Student: A phenylalanine sits among the helical residues of this site, with glutamates and leucines nearby. What kind of nanobody suits such a surface?

The target is a FAS1-like dehydratase domain-containing protein from Halobacteria: MDVSLPPEEGDTYTYERTFTTEEVESFAELSHDDQPVHSVPDDEGRLMVQGLLTATLPTAIGSALGVLAYHMDNHFHRPVYTGEPITCETTLTDVEERDDRYDIRGENVCTNADGEEVLTGSFEGVVWKE

The starting nanobody is: ELQLVESGGGLVQAGGSLTVSCAASGFTFGILLMGWSRQAPGKERELVAMIFADGGIYYADTVEGRFTISRDNAKNTLYLQMNSLKPEDTAMYYCVAIAVASWTPISPLHFYWGQGTQVTVSG

Computed backbone of the complex, before any changes:
Amino acid sequence: MDVSLPPEEGDTYTYERTFTTEEVESFAELSHDDQPVHSVPDDEGRLMVQGLLTATLPTAIGSALGVLAYHMDNHFHRPVYTGEPITCETTLTDVEERDDRYDIRGENVCTNADGEEVLTGSFEGVVWKE
Amino acid sequence: ELQLVESGGGLVQAGGSLTVSCAASGFTFGILLMGWSRQAPGKERELVAMIFADGGIYYADTVEGRFTISRDNAKNTLYLQMNSLKPEDTAMYYCVAIAVASWTPISPLHFYWGQGTQVTVSG
């Protein structure tokens, strides 16, 4: 992921991840989320990925941009399974420059390989100038 | 390798407050989230709170309204401010983190645990 500074309205960033069964199992141990869908494979040998783990996709983009969000919402629309490539796209919808920071708003859309939305969200945050 | 070291645990009376902290050090590639998990004697571990690298925060229902997670990016330190403590909050509190080695699509997530700090709530 190539991040150009300063941020500009309309800039888009993408990040892709395919979650593994090991990652889902490790997250279940960390969170004590042992629902069967996260520990017992389905007919195709897949585990359902936890929503909080899927949320690391837009977080990776935000972290690379240096965003500190003070408001964020996420809406989970479809299950995500291990072995599925998931692509998250962040679009900066508003960027306002201040003396010491950029005030930023953006939207996140994560899609599966079939183009179906699995997670959508928005955020408001800041990027501090150095 | 990322290292997590907790501190600030101790004995406190019911209704009291305590802050535990977690210092993160060592080689890091990209921390995606940090958080606190706890384990009481004879019970399973419980995720207490998480803060994502971009500032998103989650709390377990059992602590929401009473605990506050925060971090100091300059010091690379995670905090958990615990108010209105109950005997049920007695546990070993572990700092946890998820990180990536690189930003490529096939880079695996790495999961880290600290050694824990004991919080004991009496009364």

Tutor: All the structures and outcomes here are computed predictions, with no binding measurements behind them. Residues are numbered sequentially along each chain, not by an antibody scheme.

Student: The first candidate is L32H, in CDR1, where the binder's leucine rests against target A60. What happens?

Tutor: The modelled interaction gets much weaker, and no reliable binding pose emerges. A polar ring is probably a poor partner for alanine's methyl group.

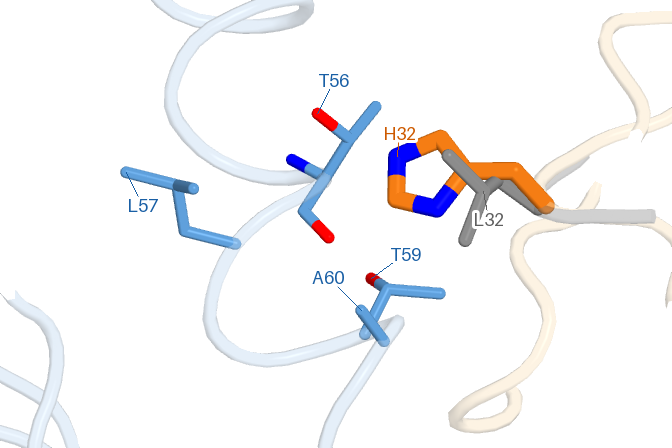
L32H overlaid on the earlier pose, with the old side chain gray, the new one orange, and target T56, L57, T59 and A60 blue. These views use one predicted model apiece and draw its polar contacts as dashes; the text follows the consensus of the predictions, so the two can differ.

Student: Binder W103, in CDR3, also touches target A60. What about W103Y?

Tutor: That is expected to reduce affinity sharply. The nanobody can't be placed with confidence, and the old contact doesn't explain why.

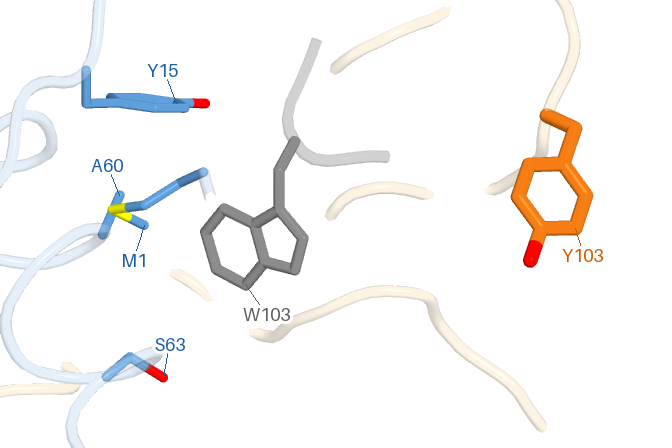
W103Y overlaid on the earlier pose, near target M1, Y15, A60 and S63.

Student: F52Y adds a hydroxyl to a CDR2 ring that lies against target L52, A55, T56 and T59.

Tutor: The predicted interaction becomes far weaker, with no dependable pose. That helical patch may offer the hydroxyl neither room nor a well-placed hydrogen-bond partner.

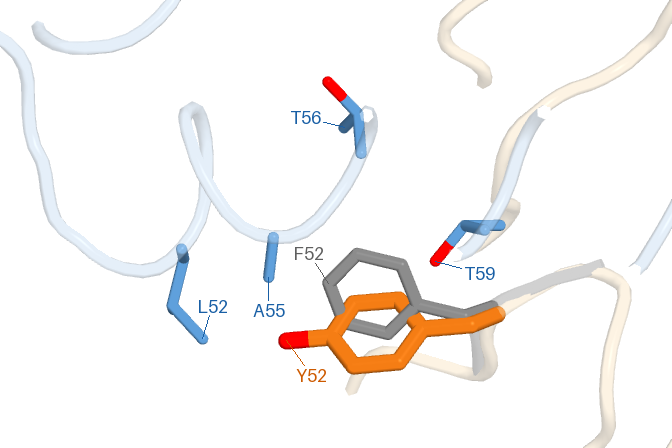
F52Y overlaid on the earlier pose, beside target L52, A55, T56 and T59.

Student: And W103G, which removes the side chain touching target A60?

Tutor: Expected affinity is about the same, so the swap isn't kept. Glycine makes no lasting contact, while binder L32 reaches target T56 and binder P105 shifts from target E16 to Y15. The large ring seems dispensable, so lost bulk can't account for the tyrosine result.

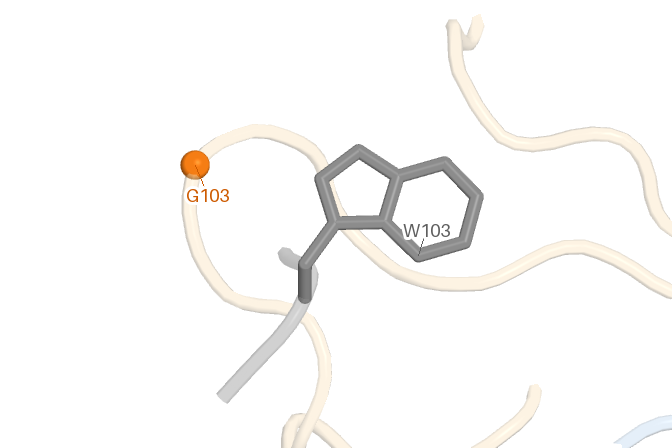
W103G, with the old binder overlaid on the new pose.

Student: Binder S107, in CDR3, hydrogen-bonds through its backbone to target R17. How does S107Y fare?

Tutor: The modelled interaction holds level, and serine stays. Tyrosine keeps the bond, presumably because it depends on the main chain. Elsewhere, binder F111 gains target L30 and binder P105 leaves target E16.

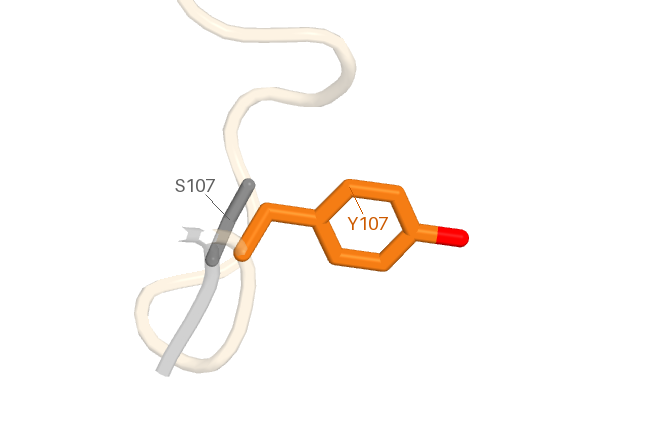
A close-up of S107Y on the binder.

Student: W103M puts a flexible chain in place of the ring at target A60. Does it matter?

Tutor: Little change in affinity is expected, and tryptophan is retained. Methionine touches target Y15 and A60, and binder L47 gains a backbone hydrogen bond with target L30. Extra contacts need not add up to stronger predicted binding.

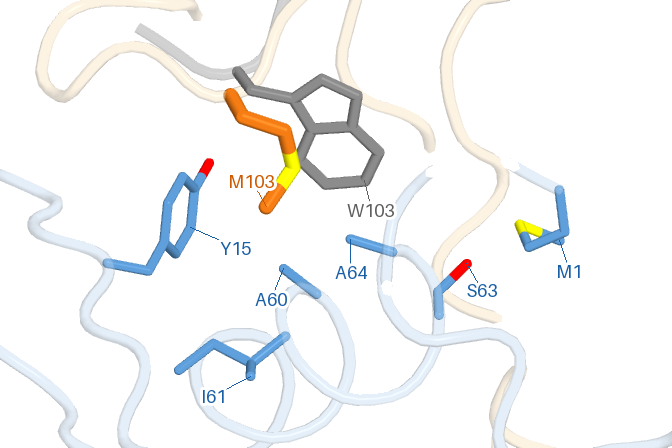
W103M among target M1, Y15, A60, I61, S63 and A64.

Student: In CDR3, L109 nestles against target R17, F19 and E23, and its backbone hydrogen-bonds to E23. What does L109I do?

Tutor: It weakens the modelled interaction and leaves the pose uncertain. Isoleucine is just as greasy, but it branches closer to the backbone, so shape probably matters here.

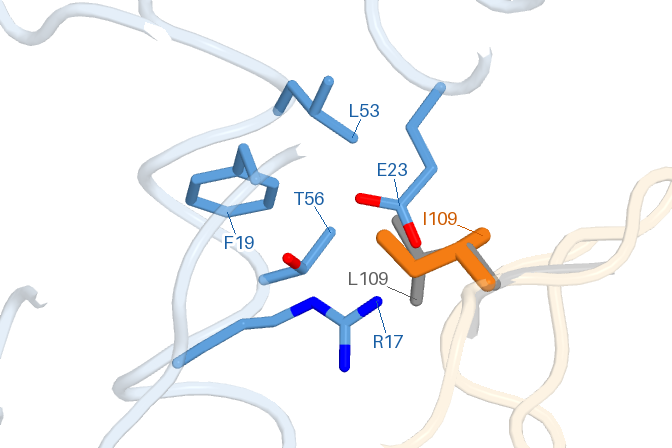
L109I with target R17, F19, E23, L53 and T56.

Student: M50Y replaces the CDR2 methionine that meets the target's F27.

Tutor: This swap is expected to reduce affinity. No convincing pose is found, perhaps because a rigid ring can't fit where methionine bends.

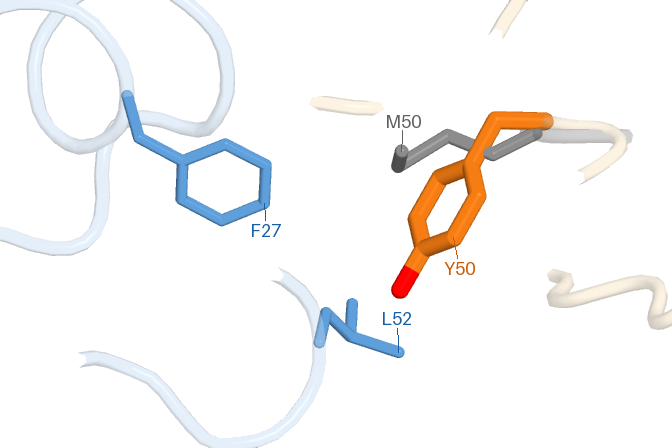
M50Y overlaid on the earlier pose, near target F27 and L52.

Student: What about L109D, putting a charge where leucine meets target R17, F19 and E23?

Tutor: A large loss of affinity is predicted, without a settled pose. Aspartate could in principle pair with R17, but it likely gives up nonpolar packing and is repelled by E23.

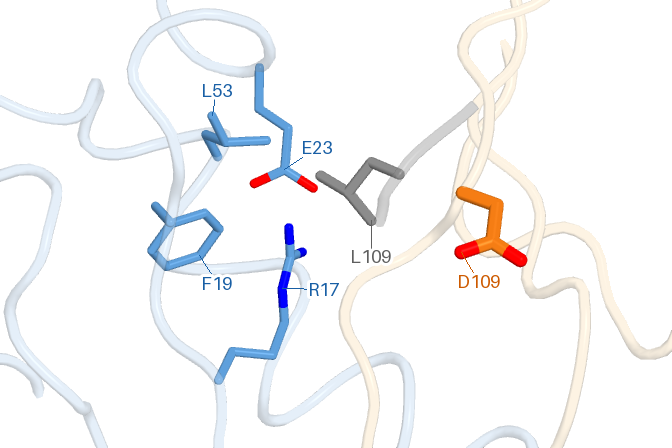
L109D with target R17, F19, E23 and L53.

Student: And L109G, leaving no side chain against those same residues?

Tutor: The modelled interaction is much weaker, and the placement is again unreliable. Together, the swaps here suggest a hollow that needs filling with leucine's particular shape. The starting sequence is still the best design so far.

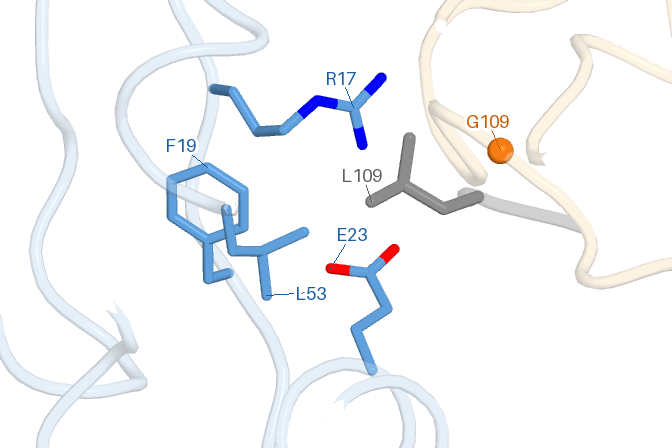
L109G overlaid on the earlier pose, beside target R17, F19, E23 and L53.

Student: P105D changes the CDR3 proline that leans on target E16, in a strand.

Tutor: The modelled interaction gets stronger, making this the best design so far. Aspartate only grazes target Y15, E16 and R17, while binder L32 gains target T56 and binder F111 gains target L30. Its own contacts don't explain the gain, though removing proline may let the loop settle differently.

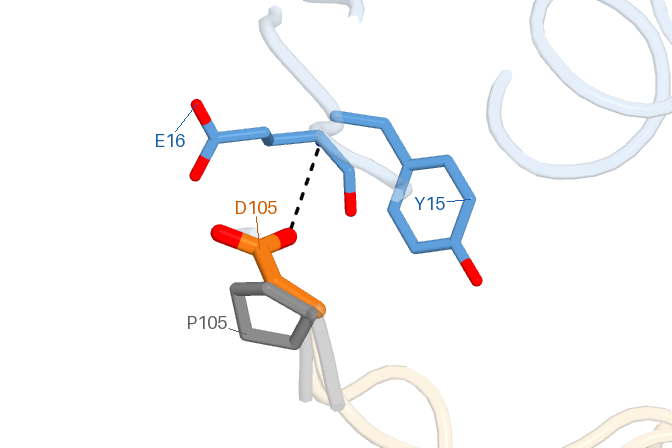
P105D beside target Y15 and E16.

Student: With D105 in place, what does A53G do? That CDR2 alanine just brushes target T59, S63, V67 and L68.

Tutor: It is expected to enhance affinity and is carried forward. Glycine skims only target T59 and S63. Binder W103 now reaches target A64, while binder F52 loses target L52. A smaller, more flexible residue may ease the loop's fit against the helix.

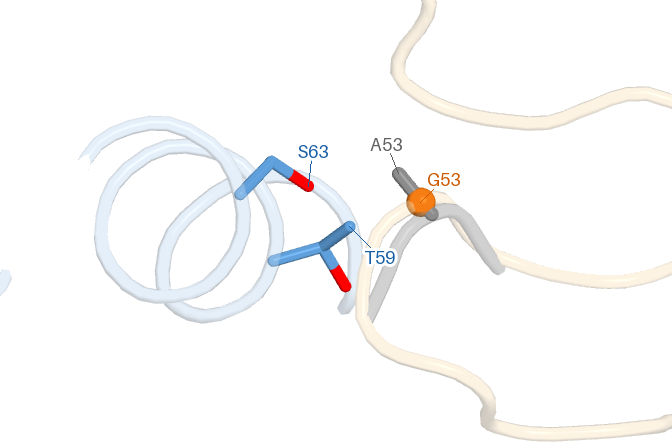
A53G near target T59 and S63.

Student: In that design, binder D105 lies against target E16, close to its like charge. What if D105E lengthens it?

Tutor: Predicted affinity hardly moves, so aspartate remains. Glutamate has no persistent target contact, and binder I106 touches E16 instead. An acidic side chain's direct contact probably counts for little here.

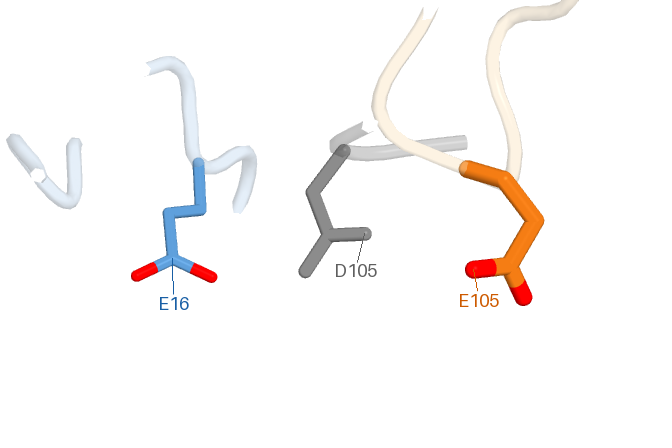
D105E beside target E16.

Student: Binder F111, in CDR3, sits against target E23, S26 and F27. How does F111H compare?

Tutor: The computed interaction gets far weaker, with no trustworthy pose. Histidine is smaller and more polar, and likely covers this helix face less well.

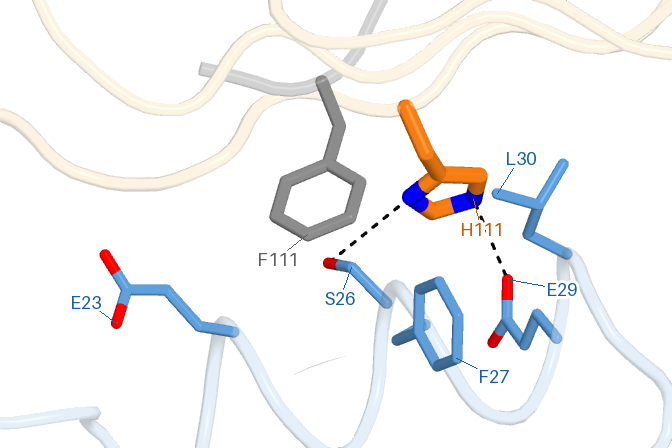
F111H with target E23, S26, F27, E29 and L30.

Student: I106N alters a CDR3 residue that has no consistent target contact in the best design so far.

Tutor: This candidate is expected to enhance affinity greatly, and the swap is kept. Asparagine makes a backbone-to-backbone hydrogen bond with target E16, rests against R17 and hydrogen-bonds to the backbone of T18. A small polar residue seems to help fasten the loop along the target's strand.

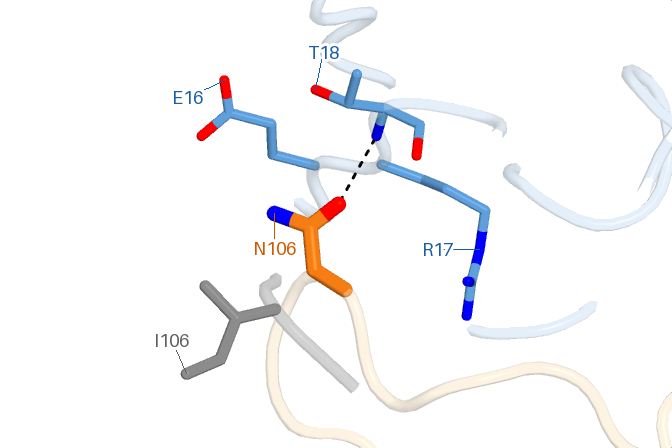
I106N alongside target E16, R17 and T18.

Student: Building on that, L33E changes a CDR1 leucine that only lightly touches target T56.

Tutor: The modelled interaction gets weaker, so leucine stays. Glutamate does press against T56, but binder M50 loses its contact with target L52. Partly burying a charge may cost more than the new contact returns.

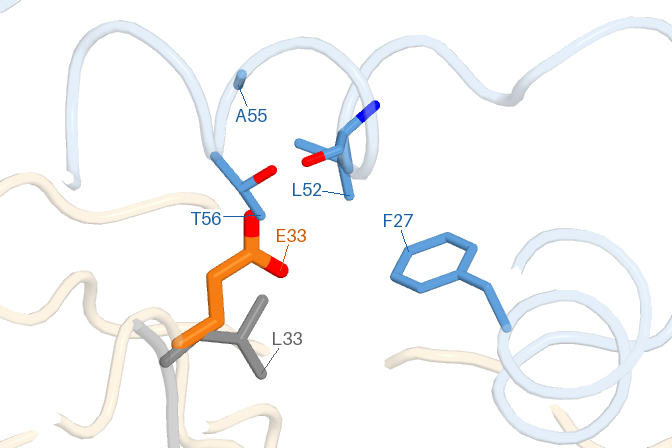
L33E near target F27, L52, A55 and T56.

Student: What about F111R, placing a positive charge where the ring meets target E23, S26 and F27?

Tutor: Affinity is expected to fall steeply, and the pose can't be pinned down. Nearby glutamates apparently don't compensate. As with histidine, the likely problem is losing a nonpolar ring against target F27.

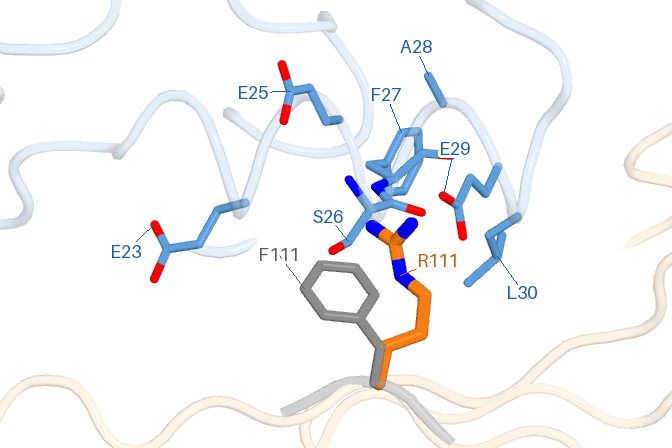
F111R overlaid on the earlier pose, with target residues including E23, S26, F27, E29 and L30.

Student: Which design comes out best overall?

Tutor: The one carrying A53G/P105D/I106N. Its modelled interaction is far stronger than the starting design's, and its interface is predicted with confidence.

Its sequence is: ELQLVESGGGLVQAGGSLTVSCAASGFTFGILLMGWSRQAPGKERELVAMIFGDGGIYYADTVEGRFTISRDNAKNTLYLQMNSLKPEDTAMYYCVAIAVASWTDNSPLHFYWGQGTQVTVSG

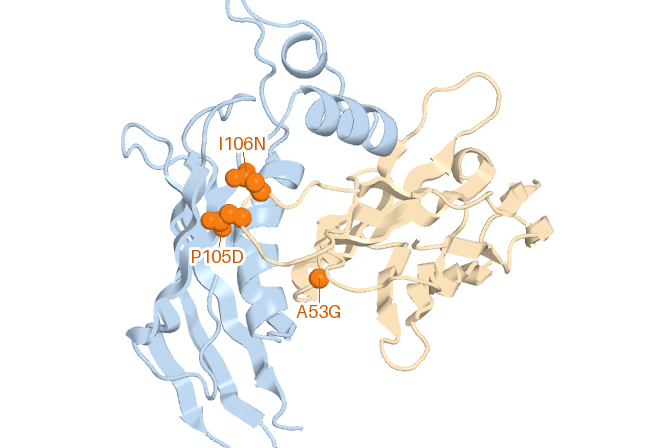
The whole final complex, with the target pale blue, the binder pale orange and the side chains changed by A53G/P105D/I106N as orange spheres.

Student: So what does this target want from a binder?

Tutor: The predictions favor nonpolar packing on its helices and hydrogen bonds along its strand. For packing, they prefer binder F111 against target E23, S26 and F27, and binder L109 against target R17, F19 and E23. On the other helix, they prefer binder F52 on target A55 and T59, binder L32 on target T56 and A60, and binder M50 on target L52. Binder L47, V96, I98 and W113 surround target L30, and binder D54 bonds to the backbone of target A69, though no swap tests those positions.

Along target E16 to T18, the predictions favor asparagine at binder 106, with an acidic residue in place of proline at 105. In CDR2, they prefer glycine to alanine at 53. Binder 107 accepts serine or tyrosine, while 103 accepts tryptophan, methionine or glycine, but not tyrosine.

They argue against histidine at binder 32, glutamate at 33, tyrosine at 50 or 52, and histidine or arginine at 111. At 109, they disfavor a negative charge, a missing side chain and even isoleucine, so matching the shape appears to matter as well as matching the chemistry.